A phenylalanine on a loop near the N-terminus marked one end of the binding site on MJ0905, an uncharacterized protein from Methanocaldococcus jannaschii. Every structure and every effect on binding described here was predicted by computation, not measured.

Target sequence: MSLAFIDPMIIRSLNKSKLRKKILYLLYKMYPHGIYLSEISRRVRSDPSNVLGCLKGMNGRYNGHFSLIELGLVECVERGGVKIYKLTDYGKKIVEVLKDQDSDFIESLRW

Starting minibinder, 88 residues: NEPPGEEPFTLASFARTSLILVSLAPPDASAAGVVANLEKWHEIALVDARRDGVDPEEVREVFRRLMSLDPSDDEEMKRFLRDFIASQ

Structure prediction before any mutation:
Amino acid sequence: MSLAFIDPMIIRSLNKSKLRKKILYLLYKMYPHGIYLSEISRRVRSDPSNVLGCLKGMNGRYNGHFSLIELGLVECVERGGVKIYKLTDYGKKIVEVLKDQDSDFIESLRW
Amino acid sequence: NEPPGEEPFTLASFARTSLILVSLAPPDASAAGVVANLEKWHEIALVDARRDGVDPEEVREVFRRLMSLDPSDDEEMKRFLRDFIASQ
């Protein structure tokens, strides 16, 4: 475990959106496999445009720099012309720290 | 095409993020490291406060109270933060 301290920007981003947390946890359960946008949308019960905003940061209001991809937690992989989203190795480490260290944090994800 | 339901910055959200950062500090973290990470968050939070219409002096006040505690005593810091969140 090479992470000494978690970047506050990551925690800020997750705290601003339950949808980001849901997507992150879904991709953690699928690791190391990626899944398509439409399947993410179906599983988290949110419109594809909302999901894409969390993944890529579509509105620029967050400066795009705080999306799950821009935080380095998620990556987009293209296979056969189709885009798949998967958790990065770093993203996996972050989720494991969060879920293992704090049952109160897990309960706060339920808000 | 904007992200859904983004929560505005509040003093409660400032304290919630602070609580998570303290709670997830490595078990062997130095007090200086805990302080440095919280200072990084404080600088980000001041920008968020201005953007969302929260008085930066209120953020500084909460942060000053947090920094007056012993950074090697994470339970004291957590208790302060939990109590502050509950008061909001």
């Amino acid at each position: 475990m090479s992470l000494a301290f978690i970047d506050p920007m990551i925690i800020r981003s997750l705290n601003k959106s339950k949808l980001r947390k849901k997507i992150l946890y879904l991709l953690y359960k699928m690791y190391p496999h990626g899944i398509y946008l439409s399947e993410i949308s179906r599983r988290v019960r949110s419109d594809p445009s909302n999901v894409l905003g969390c993944l890529k940061g579509m509105n620029g209001r967050y400066n795009g720099h705080f999306s799950l991809i821009e935080l380095g937690l998620v990556e987009c992989v293209e296979r056969g012309g189709v885009k798949i989203y998967k958790l990065t190795d770093y993203g996996k480490k972050i989720v494991e720290v969060l879920k293992d260290q704090d049952s109160d944090f897990i309960e706060s994800l339920r808000w | 095409n904007e992200p859904p339901g983004e929560e505005p910055f509040t003093l409660a959200s400032f304290a919630r993020t602070s609580l998570i950062l303290v709670s997830l500090a490595p078990p062997d973290a130095s007090a200086a490291g805990v302080v440095a990470n919280l200072e990084k968050w404080h600088e980000i939070a001041l920008v968020d406060a201005r953007r969302d219409g929260v008085d930066p002096e209120e953020v500084r006040e909460v942060f000053r109270r947090l920094m007056s505690l012993d950074p090697s005593d994470d339970e004291e810091m957590k208790r302060f933060l939990r109590d502050f969140i509950a008061s909001q």

That phenylalanine, target F5, lay against binder P26, A29, V34 and N37. The binder's first two helices covered target P8, M9, I11 and R12, while its N-terminal loop ran past target K16 and R20. Each candidate was made from the baseline, the best design at that point, and compared with it.

## Candidate 1: positions 1, 8 and 44

N1→V/P8→Q/I44→Y scored below the starting design. On helix 2, tyrosine spread over target P8, M9 and R12, where isoleucine had touched only M9. In the loop, valine left target M58 for S49 and R61, and glutamine found no steady partner. The binder shifted and its E6 lost a salt bridge to target R20, but no single mutation could be blamed.

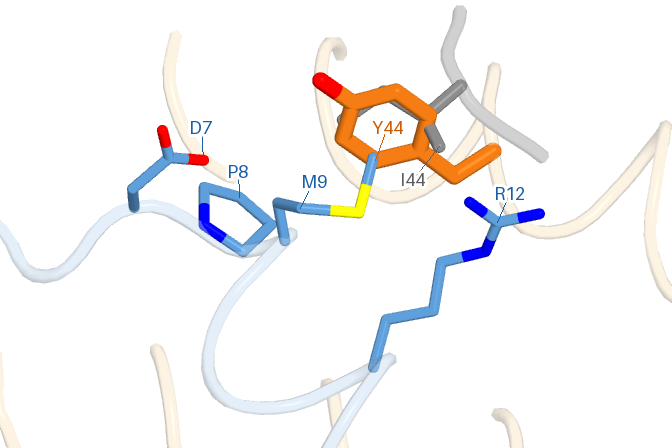
I44→Y beside target D7, P8, M9 and R12, with the old side chain gray, the new one orange and target residues blue. The close-ups each come from a single predicted structure, whose polar contacts are dashed; only those that persist from model to model count as bonds in the text.

## Candidate 2: position 17

T17→F scored far below the baseline. This helix 1 threonine had rested on target I11 and hydrogen-bonded to N15. Phenylalanine reached target R12 as well but lost the hydrogen bond. The binder moved, breaking the backbone pairing between its E7 and target K16, which suggested that the ring was too bulky here.

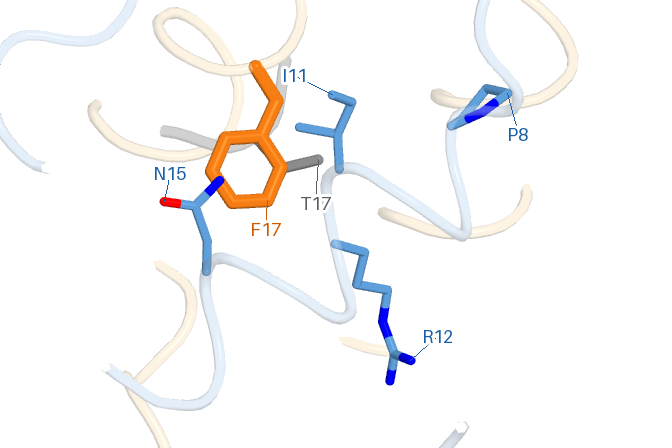
T17→F among target P8, I11, R12 and N15.

## Candidate 3: position 4

P4→H scored about level with the baseline and was not kept. The loop histidine retained proline's contact with target L19 and exchanged N50 for a hydrogen bond to K22. Elsewhere, a salt bridge formed to target R61 and another to target D7 broke, so gains and losses may have cancelled.

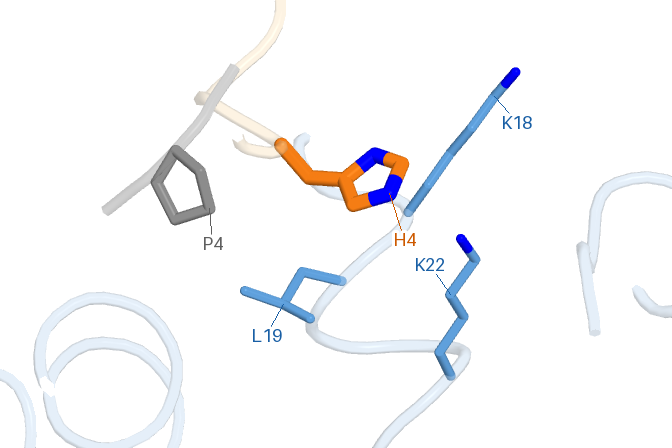
P4→H near target K18, L19 and K22, with the old binder laid onto the new pose.

## Candidate 4: position 1

N1→D made no appreciable difference, and the baseline stood. Asparagine had leaned on target M58, whereas aspartate formed a salt bridge and a backbone hydrogen bond with target R45. Such pairs at a flexible chain end may add little.

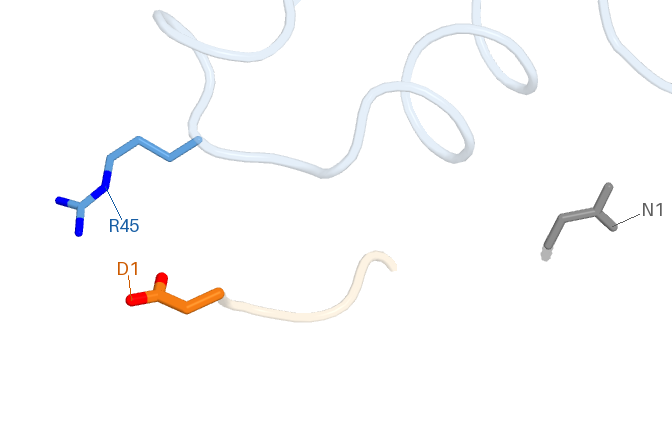
N1→D beside target R45, with the old binder superimposed on the new pose.

## Candidate 5: positions 2 and 37

E2→L/N37→Q scored slightly above the baseline and replaced it. On helix 2, the longer glutamine preserved asparagine's packing against target F5 and P8 and its hydrogen bond to the I6 backbone. Leucine gave up glutamate's contact with target N59 and only grazed Y62. Binder E6 gained a salt bridge to target K16, but neither mutation's own contacts explained the gain.

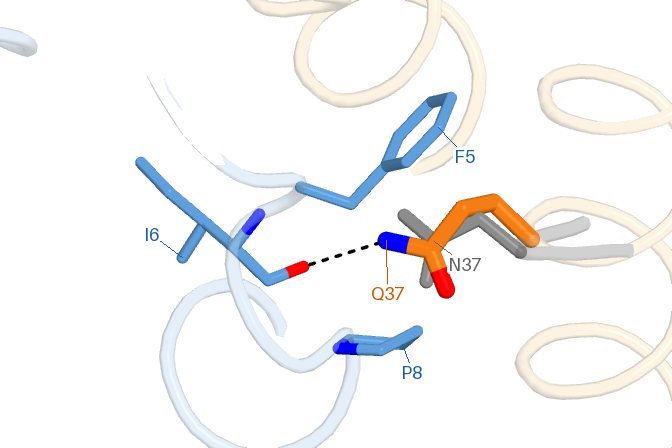
N37→Q against target F5, I6 and P8.

## Candidate 6: position 17

T17→I was carried forward after scoring slightly above the baseline. Isoleucine lay against target R12 and N15, without threonine's hydrogen bond to N15 or, in this model, its I11 contact. The bond was evidently dispensable, and a compact, branched side chain probably fitted the space better than phenylalanine had.

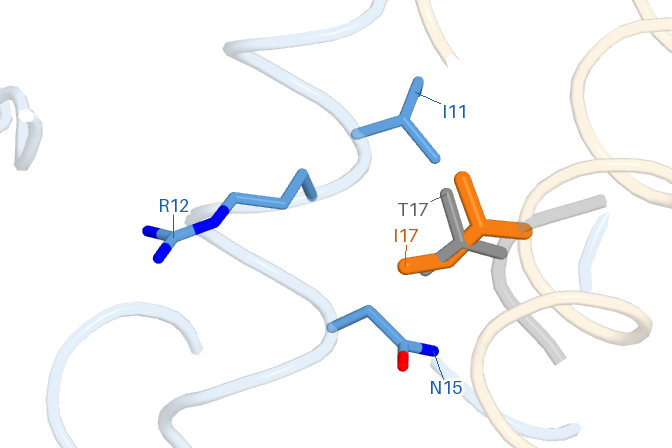
T17→I beside target I11, R12 and N15.

## Candidate 7: positions 4 and 37

With P4→E/Q37→Y, the design scored below the baseline. Glutamate replaced proline's packing against target N50, M58 and Y62 with a hydrogen bond to N50. Tyrosine kept glutamine's interactions and added packing against target I6. The lost loop packing was a plausible cause, although the larger ring could not be cleared.

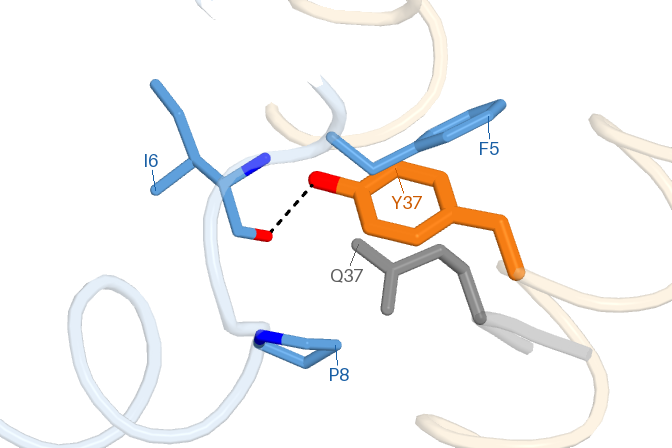
Q37→Y against target F5, I6 and P8.

## Candidate 8: position 44

I44→E scored far below the baseline. Isoleucine had covered target M9 and R12; glutamate kept M9 and hydrogen-bonded to Y62, forming no salt bridge with the arginine. Placing a charge against methionine was probably costly, and the binder's loop also lost contacts with target M58 and H65.

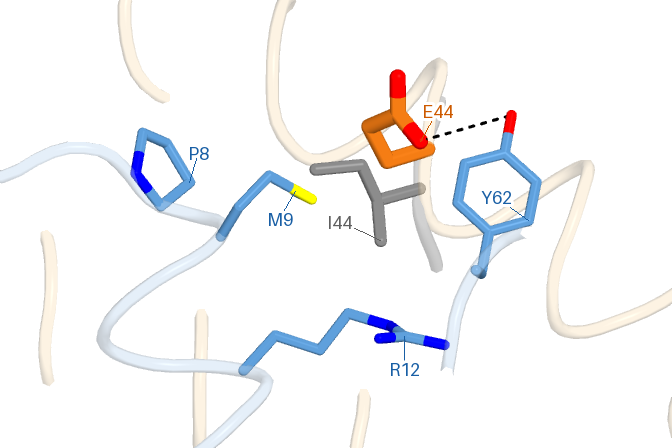
I44→E among target P8, M9, R12 and Y62.

## Candidate 9: position 41

W41→A scored slightly above the baseline and took its place. The helix 2 tryptophan had lain against target R12, while alanine merely brushed target P8. Removing the ring may have freed the arginine, which now formed a salt bridge with binder E6. Binder I44 also reached target P8, and the backbone of binder P8 hydrogen-bonded to target K16.

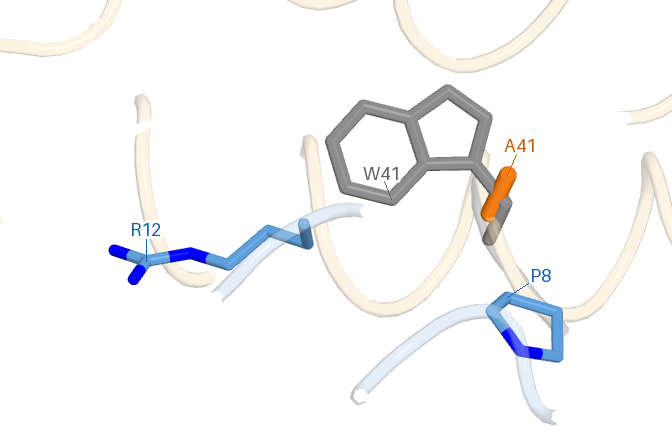
W41→A near target P8 and R12.

## Candidate 10: position 17

I17→H scored on a par with the baseline, so isoleucine stayed. Histidine kept target I11 and R12, lost N15, and both touched target P8 and hydrogen-bonded to its backbone. That bond may have offset the cost of burying a polar ring.

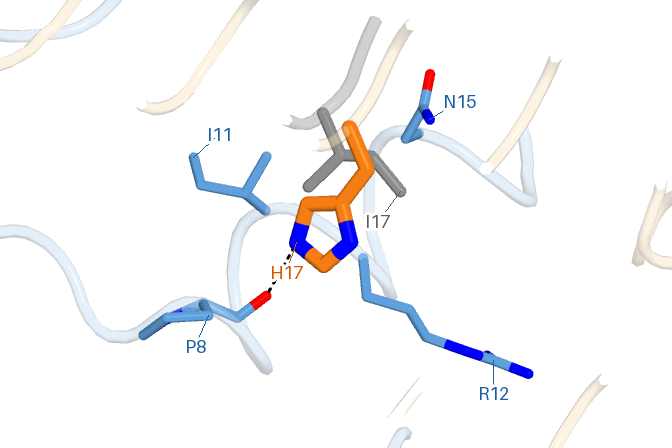
I17→H among target P8, I11, R12 and N15.

## Candidate 11: positions 3, 7 and 37

The combination P3→F/E7→Q/Q37→L scored below the baseline. Phenylalanine traded proline's contact with target Y62 for G53, C54 and M58, while binder Q7 preserved the backbone bonds to target K16. Leucine still met target F5 and P8 but could not hydrogen-bond to I6. Binder E6 also lost its bridge to target R12, leaving several possible causes.

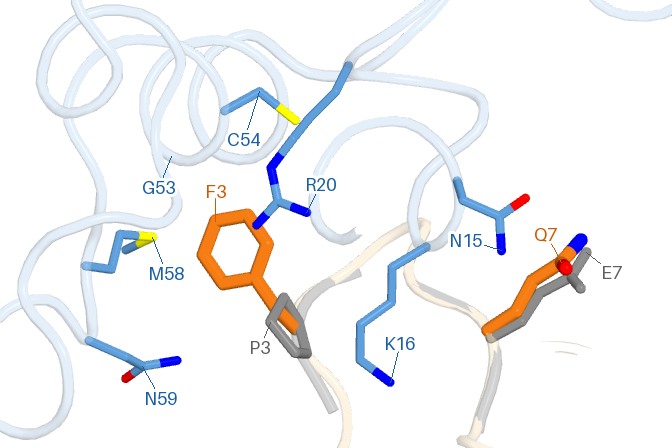
P3→F/E7→Q with target K16, R20, G53, C54 and M58.

## Candidate 12: position 44

I44→F scored below the baseline. The ring met the same target residues as isoleucine: P8, M9 and R12. The binder's loop, however, gained bonds to target K18 while losing contacts with Y62 and N50 and the bridge to R12. Extra bulk beside the arginine may have disturbed that arrangement.

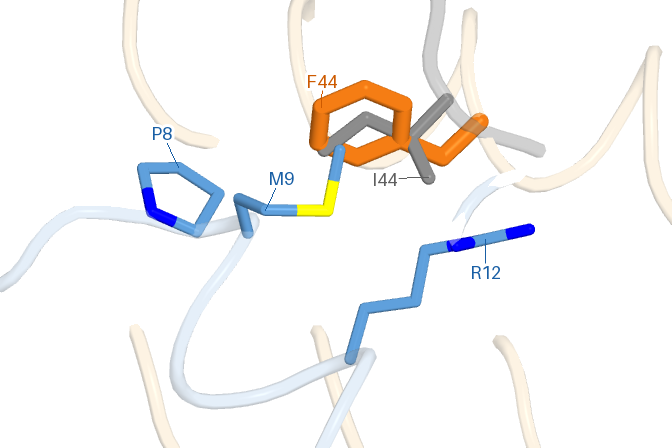
I44→F against target P8, M9 and R12.

## Candidate 13: position 3

On its own, P3→F scored below the baseline. Phenylalanine added target R20, G53, C54 and M58 to proline's Y62 contact, but binder P8 lost its bond to target K16 and binder L21 left target I11. Proline's rigidity may have mattered more than the added surface. This mutation could also have been enough to lower candidate 11.

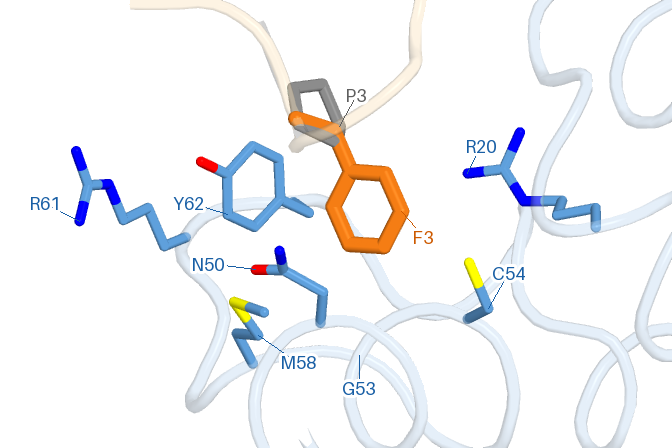
P3→F among target R20, G53, C54, M58 and Y62.

## Candidate 14: positions 24, 33 and 40

L24→A/G33→L/K40→A scored far below the baseline. Binder A24 still touched target Q101, and L33 pressed against target F5, which glycine had only skimmed. Binder A40 nearly lost lysine's contact with target P8, and the loop's bridge to target R12 broke. Shortening a side chain on each helix probably thinned the interface, though the three effects were not separated.

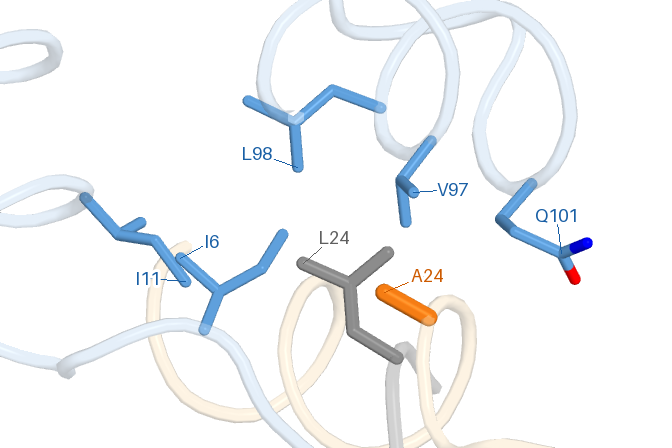
L24→A near target I6, I11, V97, L98 and Q101.

## Candidate 15: positions 16, 20 and 40

R16→E/I20→E/K40→R scored above the baseline, and all three mutations were kept. Binder E16 hydrogen-bonded to target N15, which arginine had scarcely reached. Binder E20 kept target I11, lost F105 and hydrogen-bonded to Q101, despite the nearby negative charge of D102. Binder R40 stayed against target P8 and added a salt bridge to D7. Each mutation thus supplied a polar interaction that may have contributed.

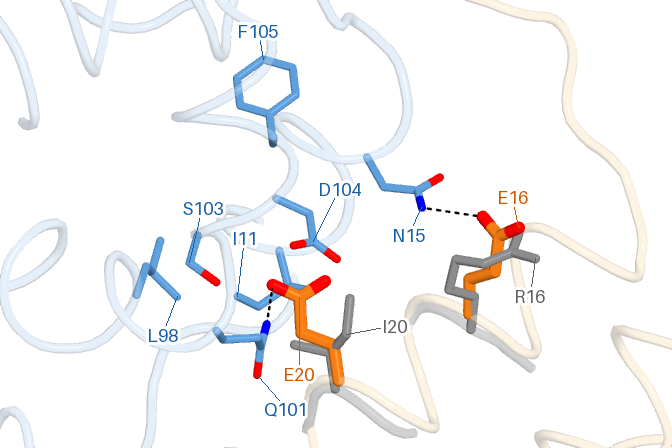
R16→E/I20→E near target I11, N15, L98, Q101 and F105.

## Candidate 16: position 20

The reversion E20→I scored below the new baseline. Isoleucine held on to target I11 but lost the hydrogen bond to Q101, and binder L24 slipped off target L98. This isolated a benefit from glutamate, whose hydrogen bond apparently outweighed any repulsion from target D102.

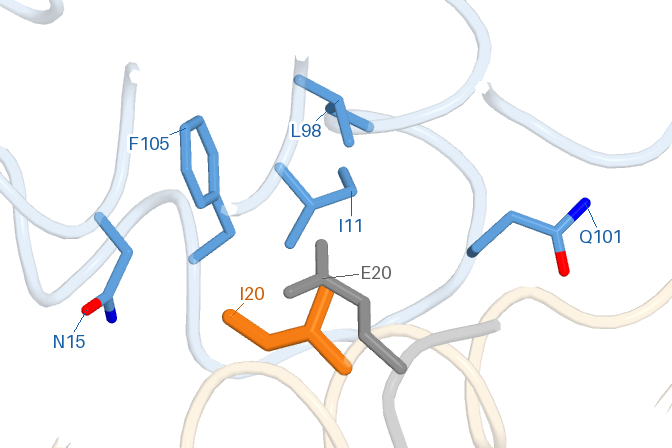
E20→I near target I11, N15, L98, Q101 and F105.

## Candidate 17: positions 2, 4 and 20

L2→M/P4→H/E20→H scored slightly below the baseline. Methionine, like leucine, hardly engaged the target. Binder H4 left target N50 and M58 for G53 and C54, with hydrogen bonds to S17 and R20. Binder H20 kept target I11 but lacked the Q101 bond, a loss that new loop contacts may have softened.

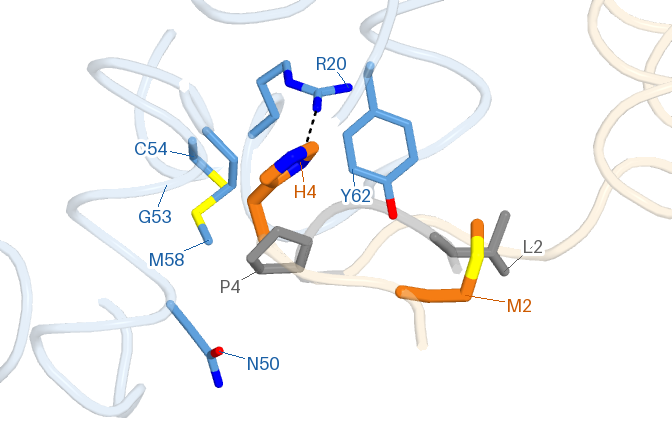
L2→M/P4→H with target R20, N50, G53, C54, M58 and Y62.

## Candidate 18: positions 3, 6 and 29

P3→L/E6→Q/A29→V scored far below the baseline. Leucine met target R20, Y62 and H65, where proline had only grazed R20, and valine added target A4 to alanine's F5 contact. Neutral glutamine hydrogen-bonded to target H65 but lost glutamate's salt bridges to R12 and R20. The missing charge was a likely cause, though it was not tested alone.

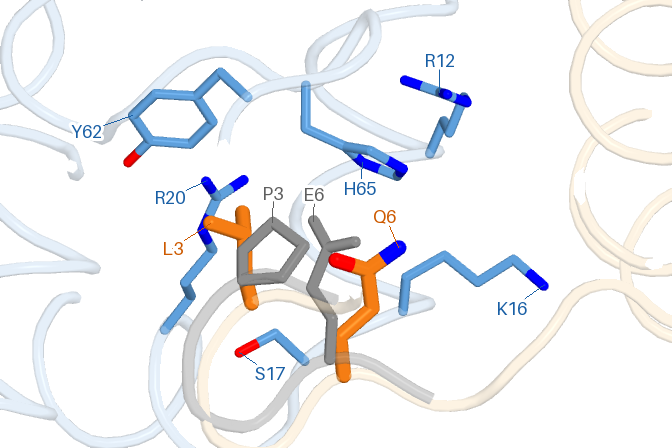
P3→L/E6→Q with target R12, K16, S17, R20, Y62 and H65.

## The resulting design

Candidate 15 was the best overall and scored far above the start, with a confidently predicted interface. It carried E2→L/R16→E/T17→I/I20→E/N37→Q/K40→R/W41→A.

Final sequence: NLPPGEEPFTLASFAEISLELVSLAPPDASAAGVVAQLERAHEIALVDARRDGVDPEEVREVFRRLMSLDPSDDEEMKRFLRDFIASQ

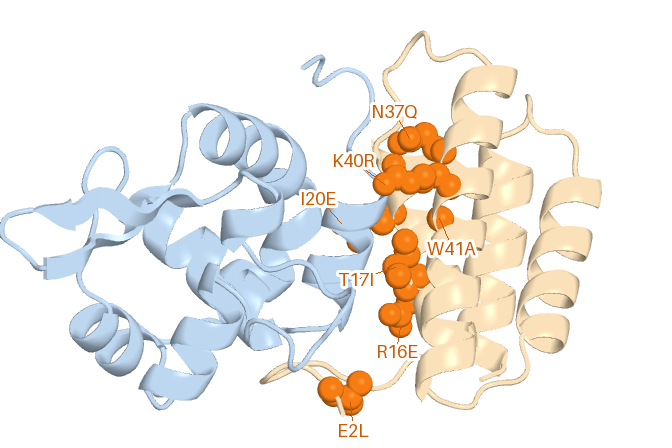
The whole final complex, with the target pale blue, the binder pale orange and side chains that differ from the start as orange spheres.

## What the predictions favored

On helix 1, the predictions favored a hydrophobic face with polar edges. Binder I17, L21 and L24 covered target I11, while binder E16 and E20 hydrogen-bonded to target N15 and Q101, respectively. Of these two glutamates, only E20 was tested separately. Position 17 tolerated histidine, but phenylalanine fared badly.

On helix 2, the preferred pattern was an amide at 37 for the backbone of target I6, arginine at 40 for target D7, a small residue at 41 and isoleucine at 44 over target P8, M9 and R12. The choices at 37 and 40 rested on combined mutations. Binder P26 and A29 helped enclose target F5, and binder D48 paired with target R12.

In the N-terminal loop, the predictions favored proline at 3, an acid at 6 between target R12 and R20, and backbone hydrogen bonds from positions 7 and 8 to target K16. They weighed against phenylalanine at binder positions 3 and 17, an aromatic or acidic residue at 44, and the combination that cut 24 and 40 to alanine while enlarging 33. Larger side chains often touched more of the target yet scored lower, commonly alongside the loss of the loop's bonds to target R12, K16 or R20.